The target is mitogen-activated protein kinase kinase kinase MLT-like, from Eumetazoa.

Target sequence: MLFTQLQIEDFEFFEKLGSGSFGSVYRARWISQNKEVAIKKVLSLDKEAEILGVLSHRNIIHFYGAIINAPNFCLITEYAKHGSLHDYLVNHELDFLQILTWSEQIALGISYLHNEAPFTIIHRDLKSKNVVITGDMVVKLCDFGSSRYLDQTTKMSLAGTFPWMAPEVNRKL

Starting nanobody, numbered sequentially along the chain: QLQLVESGGGLVQAGGSMRLSCAASRNVELYIVGWHRQAPGKQRELVAKIIMWSTYYADSVKGRFTISRDNTKNTVYLQMNSLKVEDTAVYYCAARPRPDSPEYWGQGTQVTVSS

The two are predicted to dock like this:
């Protein structure tokens, strides 16, 4: 309910963009919106889709919705034309200004997750493969499958902190 | 040009099983592939459809029929179990590369279910 539910028939599928421990990613066209998207097939939607559904920041991958037709779950996000930062750096040299600009953008995305999102989110898998580059040369954090909430007591109850919460979550409350 | 060839039809007793094959002339992994059927005097109807890993079934066959795909053989299958006389029809394989594209059609294969 935190996101738009979509159907596999809403998309024209193109090439596979990559595979990882979290599943396969495809480039696609959202037919009714005439928009390029990335579609990630995942084993479960319950945590990653909920996290993505509450995030809104220039340096966080934009989330359009999900396909929840069990057992075939998919996340639909904006398409980052230039791929991952990891792959980009294999074939491109960055000048000093670009390094500063993208480092700042990554830091802004991390700061948003820690300080400005509706609750504190720890990405826990931040690496150059989980930073993508849009066609307008903006970097964005992606791949929240390993992320976790820091304030689950607010989501579950207004009554306070539970003992099972991670120490870093308790310290930030 | 995509060519589709159906096979595996024939005569089967009610309650029996049969598997239809649709051999494609090229890779159809990204295509929307479906099985349709047309009984005598009736309009052609969609029976099952596969898009990537997602499947659809008409209510009349849900739980009895299974569509599957082997991309290494460019072949789409329709496994039909617990067959009924009402399943008697010519079965057609159809494929299209996009939801808004015209479909390519096979020649059809006859399935006859006897009581």
């Amino acid at each position: 309910m935190l996101f738009t539910q979509l159907q596999i028939e809403d998309f024209e599928f193109f090439e596979k963009l990559g595979s990882g421990s979290f599943g396969s990613v495809y480039r696609a066209r959202w037919i009714s919106q005439n928009k390029e998207v990335a579609i990630k097939k995942v084993l479960s939607l319950d945590k990653e889709a909920e996290i993505l559904g509450v995030l809104s920041h220039r340096n966080i991958i934009h989330f359009y919705g999900a396909i929840i037709n069990a057992p075939n779950f998919c996340l639909i996000t904006e398409y980052a034309k230039h791929g991952s930062l990891h792959d980009y750096l294999v074939n491109h040299e960055l000048d000093f200004l670009q390094i500063l600009t993208w480092s700042e953008q990554i830091a802004l995305g991390i700061s948003y997750l820690h300080n400005e999102a509706p609750f504190t989110i720890i990405h826990r898998d931040l690496k150059s493969k989980n930073v993508v580059i849009t066609g307008d040369m903006v970097v964005k954090l992606c791949d929240f499958g390993s992320s976790r909430y820091l304030d689950q007591t607010t989501k579950m109850s207004l009554a306070g902190t539970f003992p099972w919460m991670a120490p870093e979550v308790n310290r930030k409350l | 040009q995509l060519q589709l060839v159906e096979s595996g039809g024939g005569l089967v007793q009610a309650g029996g099983s049969m598997r239809l094959s649709c051999a494609a002339s090229r890779n159809v992994e990204l295509y929307i592939v479906g099985w349709h059927r047309q009984a005598p005097g009736k309009q052609r109807e969609l029976v099952a459809k596969i898009i990537m890993w997602s499947t659809y079934y008409a209510d009349s066959v849900k739980g009895r029929f299974t569509i599957s795909r082997d991309n290494t053989k460019n072949t789409v299958y329709l496994q039909m179990n617990s067959l009924k006389v009402e399943d008697t029809a010519v079965y057609y394989c159809a494929a299209r590369p996009r939801p808004d594209s015209p479909e390519y059609w096979g020649q059809g294969t006859q399935v006859t279910v006897s009581s």

Every structure here is predicted, and each verdict on binding is computed from those models rather than measured.

Q: The binder's Ser54, in CDR2, rests against the target's Ile8. How would you characterise the effect of S54L on binding?

A: Unfavourable: predicted binding suffers, and the starting design remains the parent sequence. The variant cannot be placed reliably on the target. Leucine would ordinarily suit an isoleucine neighbour, so its extra bulk may be the trouble.

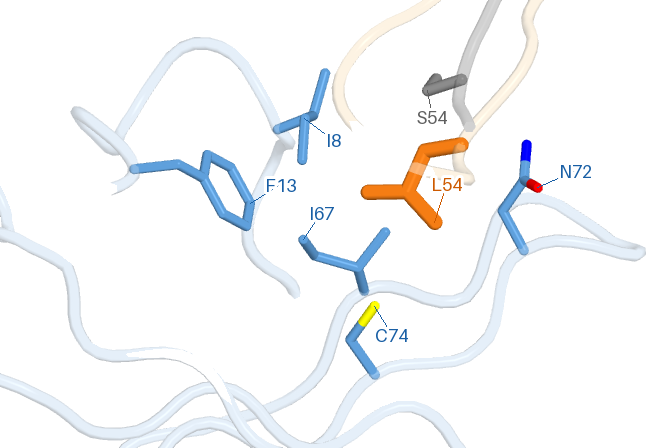
S54L is shown near target Ile8, Phe13 and Asn72, with the old side chain gray, the new one orange and the target's residues blue. Here and below, any dashes link polar atoms that lie close in one sampled model; the description keeps to bonds found in a majority of the models.

Q: The binder's Trp53, in CDR2, lies against target Phe13, Tyr26, Lys41, Asn72 and Cys74, with a backbone hydrogen bond to Asn72. How's binding affected by W53H?

A: Negatively, by prediction, so the edit is dropped. No dependable binding arrangement emerges. Histidine's smaller, more polar ring probably cannot cover the surface that tryptophan spans.

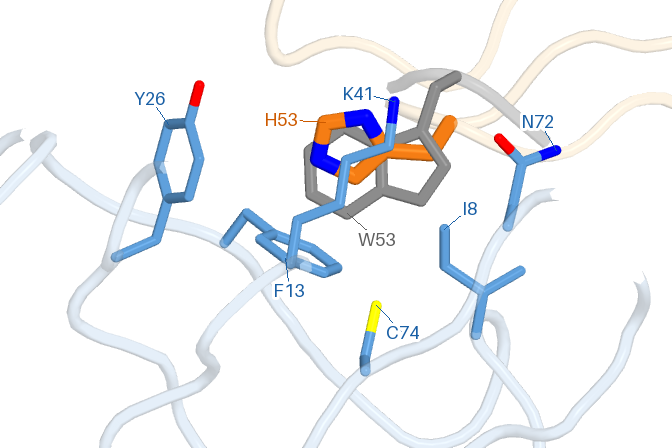
W53H is laid onto the parent's pose among target Phe13, Tyr26, Lys41, Asn72 and Cys74.

Q: In CDR2, the binder's Lys49 forms a salt bridge with target Glu9, while Trp53 covers the patch around target Phe13 and Tyr26. Is K49Y/W53Y bad news for binding?

A: Yes, binding is expected to suffer, and neither edit is kept. The new contacts are uncertain. Tyrosine lacks both lysine's charge and tryptophan's breadth, so either loss, or both, could be responsible.

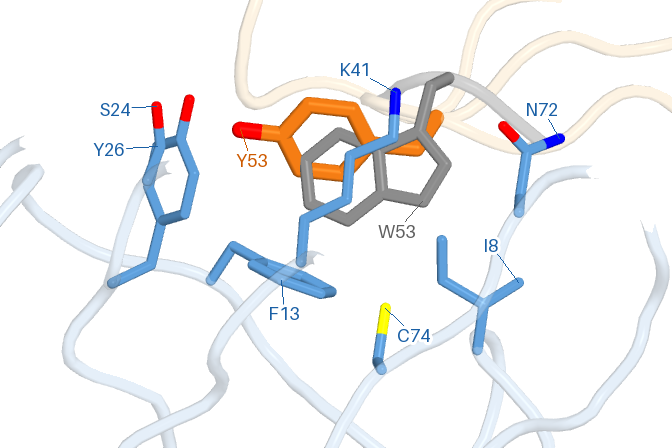
W53Y is overlaid on the parent's pose beside target Phe13, Tyr26, Lys41 and Asn72.

Q: The binder's Leu30, in CDR1, touches Phe14 on a target strand. With L30W, is binding increased, decreased or unchanged?

A: Decreased, in the model, and the parent sequence stands. The design finds no convincing position on the target. An aromatic side chain is a reasonable partner for phenylalanine, but tryptophan's double ring may be too large here.

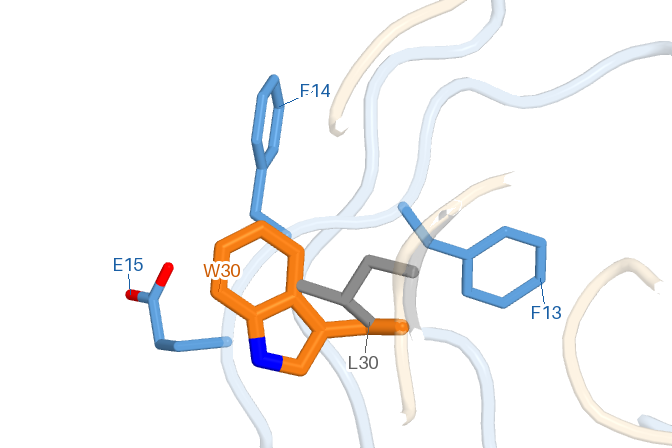
L30W appears alongside target Phe13, Phe14 and Glu15.

Q: The binder's Trp53 meets the target's aromatic Phe13 and Tyr26 as well as its polar Lys41 and Asn72. How would you characterise the effect of W53Q?

A: Unfavourable: computed binding weakens, so tryptophan stays. Where glutamine would sit is unresolved. It can form hydrogen bonds, but these probably cannot replace the burial of a broad, flat ring.

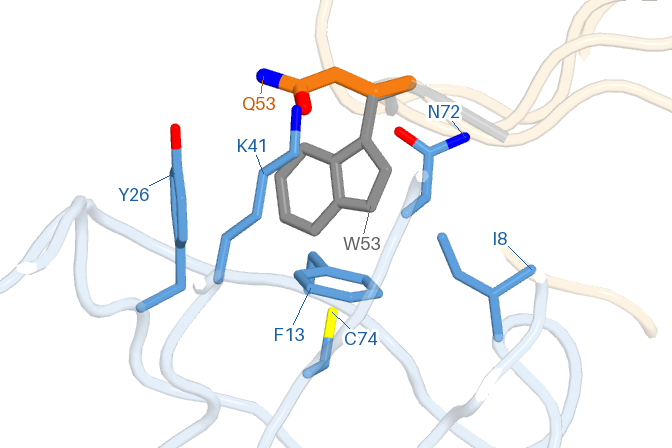
W53Q is superimposed on the parent's pose with target Phe13, Tyr26, Lys41 and Asn72.

Q: The binder's Lys49 pairs with target Glu9, and its CDR2 neighbour Ile51 leans on the helical target residues Ile8 and Glu9. How's binding affected by K49S/I51V?

A: Negatively, according to the prediction, and both edits are discarded. The model offers no trustworthy complex. Serine gives up the charge and valine trims the hydrophobic surface, but their separate costs cannot be told apart.

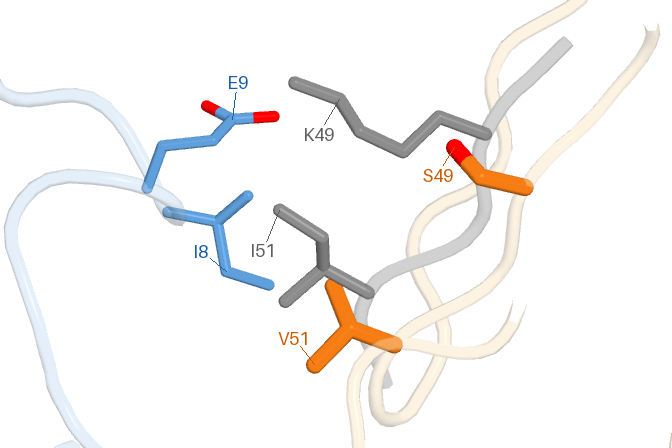
K49S/I51V is drawn with target Ile8 and Glu9.

Q: The binder's small Ser54 sits against target Ile8. Is S54Y bad news for binding?

A: Yes, predicted binding falls, and serine is retained. Tyrosine's contacts cannot be established. Since leucine also fares worse, this position may have little room for a large side chain, whether aliphatic or aromatic.

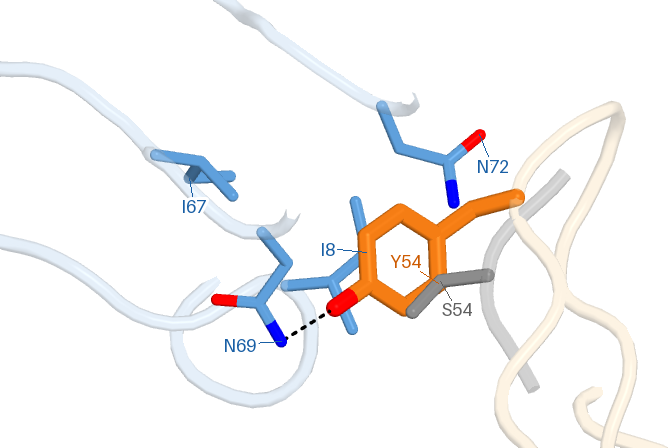
S54Y is shown with target Ile8, Ile67, Asn69 and Asn72.

Q: The binder's Pro97, in CDR3, has no consistent contact with the target. With P97R, is binding increased, decreased or unchanged?

A: Increased, by a large predicted margin, and P97R joins the parent sequence. Arg97 lies against target Glu12, forms a salt bridge with it and donates a hydrogen bond to the backbone of target Phe13. Arginine's long reach and charged, hydrogen-bonding tip probably let it fasten CDR3 to this strand, which proline's side chain cannot do.

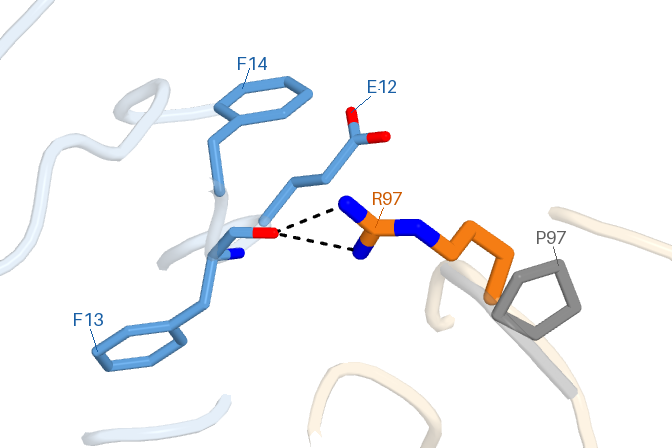
P97R appears beside target Glu12, Phe13 and Phe14.

Q: The binder's Met52, in CDR2, nestles among target Ile8, Phe13 and Tyr26. How would you characterise the effect of M52F?

A: Strongly unfavourable: modelled binding drops far below that of the new parent sequence, so methionine stays. No reliable fit is found. Both residues are hydrophobic, which suggests a problem of shape: a flexible chain may settle where a rigid ring cannot.

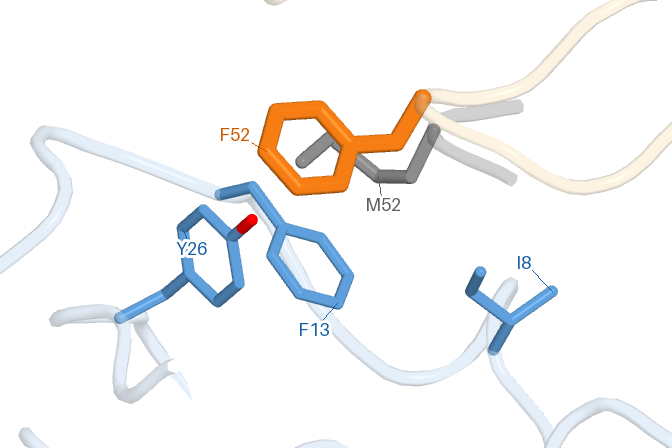
M52F is drawn among target Ile8, Phe13 and Tyr26.

Q: The binder's Arg97 and Arg98 now both form salt bridges with target Glu12, and Arg97 also bonds to the backbone of target Phe13. How's binding affected by R97L/R98H?

A: Very negatively, in the prediction, and the pair is rejected. The binder's placement becomes uncertain. Leucine is uncharged and histidine mostly so, which probably leaves Glu12 without a charged partner, though this design does not isolate either edit.

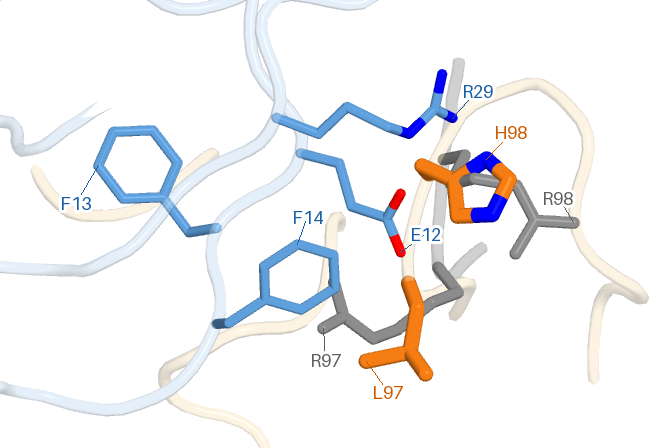
R97L/R98H is shown near target Glu12, Phe13, Phe14 and Arg29.

Q: In the parent sequence, Leu30 touches target Phe13 and Phe14, while Arg98 rests on target Glu12 and pairs with its charge. Is L30F/R98Y bad news for binding?

A: No, good news: predicted binding rises, and both edits are carried forward. Phe30 keeps leucine's partners and also reaches target Glu15 and Tyr26. Tyr98 gives up the salt bridge but stays against Glu12 and adds target Ile31, on which the binder's Pro99 loses its hold. The rings plausibly cover more surface while Arg97 still supplies the charge. Neither edit can be credited alone.

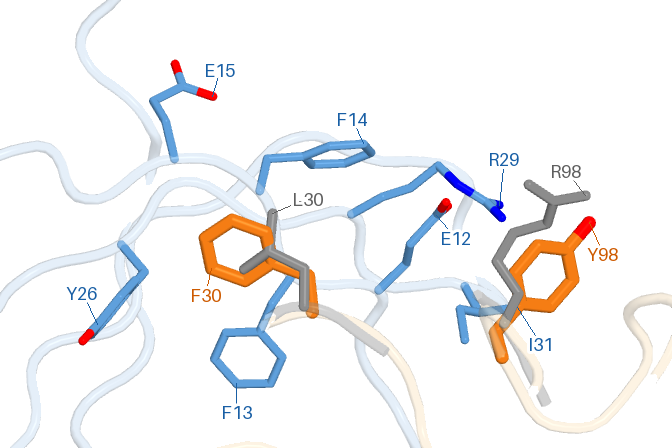
L30F/R98Y appears with target Glu12, Phe13, Phe14, Glu15, Tyr26 and Ile31.

Q: The binder's Arg97 holds target Glu12 by a salt bridge and the backbone of target Phe13 by a hydrogen bond. With R97Y, is binding increased, decreased or unchanged?

A: Sharply decreased, as computed, so arginine remains. The model cannot settle on a bound arrangement. Tyrosine is accommodated next door at 98, but here it removes the remaining salt bridge to Glu12, a likely cause of the drop.

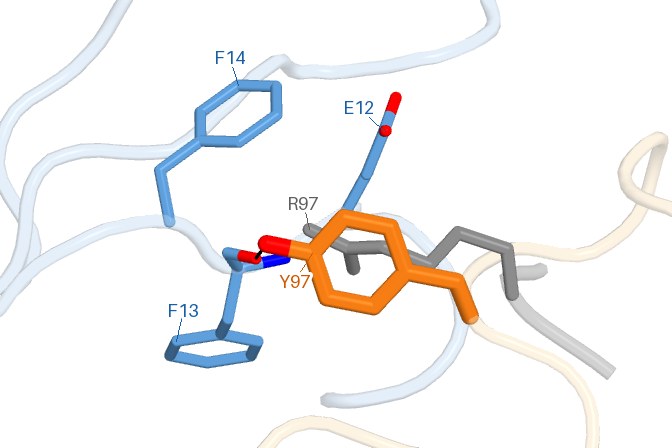
R97Y is drawn beside target Glu12, Phe13 and Phe14.

Q: The binder's Trp53 now contacts target Ile8, Phe13, Tyr26, Lys41, Asn72 and Cys74, whereas Pro99 in CDR3 only grazes target Glu9 and Ile31. How would you characterise the effect of W53N/P99F?

A: Highly unfavourable: binding is predicted to suffer greatly, and the parent sequence is unchanged. Neither new side chain can be located with confidence. Earlier designs make the loss of tryptophan a likely cause, but phenylalanine's own effect is unknown.

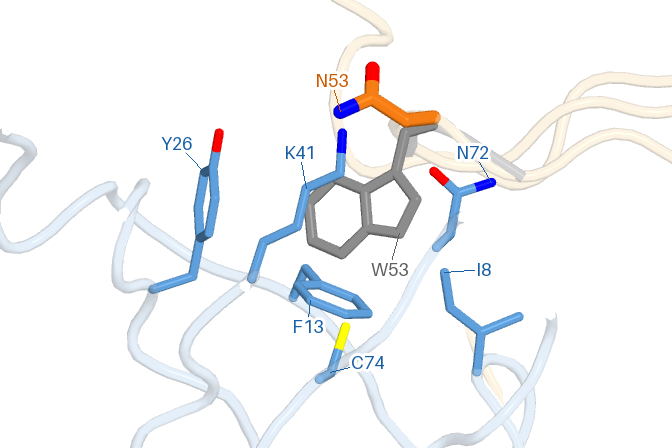
W53N is laid onto the parent's pose among target Ile8, Phe13, Tyr26, Lys41 and Asn72.

Q: The binder's Pro99 makes only glancing contact with target Glu9 and Ile31. How's binding affected by P99V?

A: Positively: modelled binding improves, and P99V enters the parent sequence. Val99 sits against target Glu9. Its compact, branched side chain may fit the carbon portion of that glutamate, and removing proline's backbone constraint may also help the loop settle.

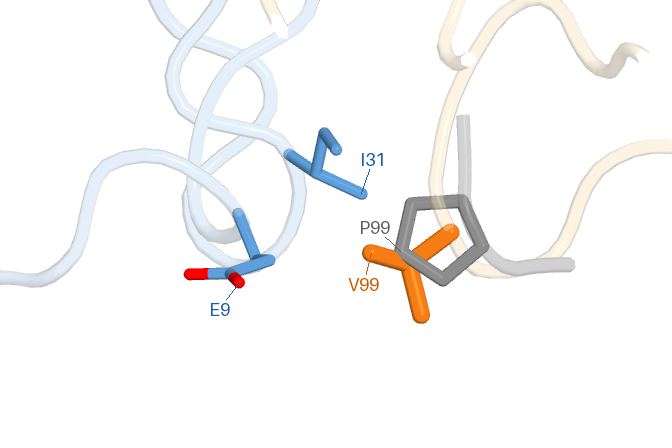
P99V is shown with target Glu9 and Ile31.

Q: The binder's Trp53 covers the patch around target Phe13 and Tyr26, and its Arg97 engages target Glu12 and the Phe13 backbone. Is W53Y/R97W bad news for binding?

A: Yes, expected binding falls steeply, and neither edit is adopted. The complex is too uncertain to read contacts from. A smaller ring at 53 and a lost charge at 97 probably weaken both loops' grip, in unknown proportions.

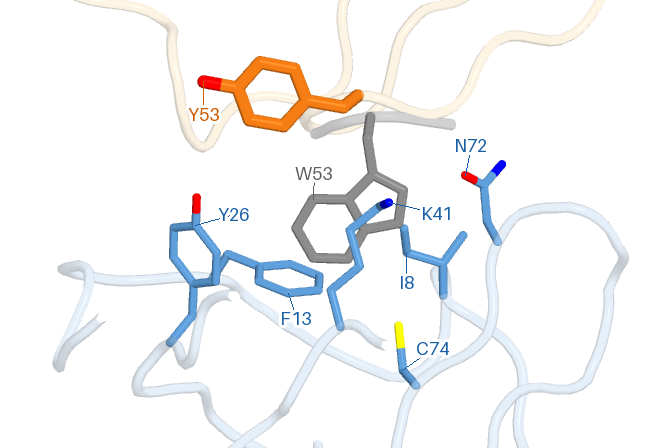
W53Y is overlaid on the parent's pose near target Ile8, Phe13, Tyr26 and Cys74.

Q: With Phe30, Arg97, Tyr98 and Val99 in place, the binder's Trp53 still touches target Ile8, Phe13, Tyr26, Lys41, Asn72 and Cys74. With W53H in this setting, is binding increased, decreased or unchanged?

A: Greatly decreased, by prediction, so tryptophan is kept. His53 merely brushes Tyr26, Lys41 and Asn72 and no longer reaches Ile8, Phe13 or Cys74. The binder's Ser54 gains a hydrogen bond to target Asn72, but this apparently cannot repay the lost packing.

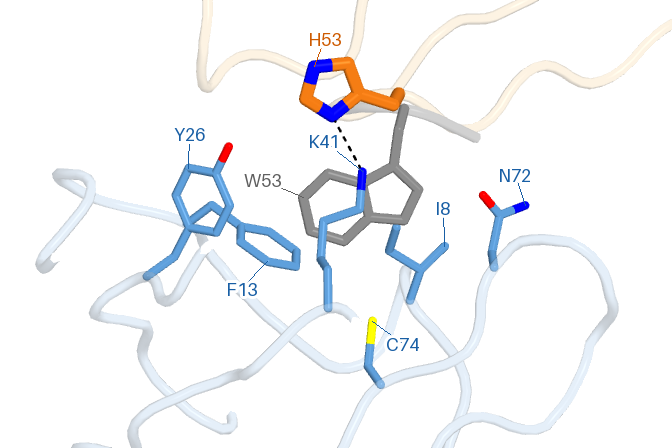
W53H appears among target Ile8, Phe13, Tyr26, Lys41, Asn72 and Cys74.

The best design overall carries L30F/P97R/R98Y/P99V. Its interface is modelled with confidence, and it is predicted to bind far better than the starting nanobody.

Final sequence: QLQLVESGGGLVQAGGSMRLSCAASRNVEFYIVGWHRQAPGKQRELVAKIIMWSTYYADSVKGRFTISRDNTKNTVYLQMNSLKVEDTAVYYCAARRYVDSPEYWGQGTQVTVSS

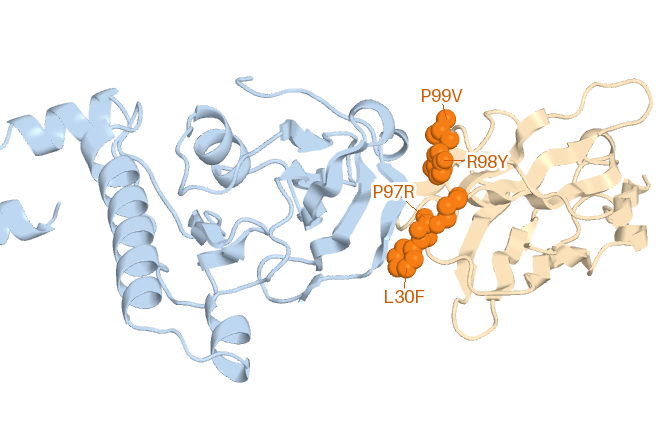
The whole final complex is shown with the target pale blue, the binder pale orange and the side chains that differ from the start as orange spheres.

The predictions favour a binder with a hydrophobic anchor in CDR2 and a charged anchor in CDR3. The first combines a broad tryptophan at 53 with a flexible methionine at 52, both against target Phe13 and Tyr26. The second is arginine at 97, which pairs with target Glu12 and bonds to the backbone of target Phe13.

Around these anchors, the models favour valine at 99 against target Glu9. They also favour phenylalanine at 30, along target Phe13 to Glu15, together with tyrosine at 98, against target Glu12 and Ile31, although these are tested only as a pair. The binder's Lys49 and Ile51, facing target Glu9 and Ile8 respectively, seem worth keeping, again on evidence from combined edits.

For predicted binding, the changes to avoid are smaller or more polar side chains at 53, loss of the arginine at 97, a rigid ring at 52, bulk in place of serine at 54, and a ring as large as tryptophan at 30.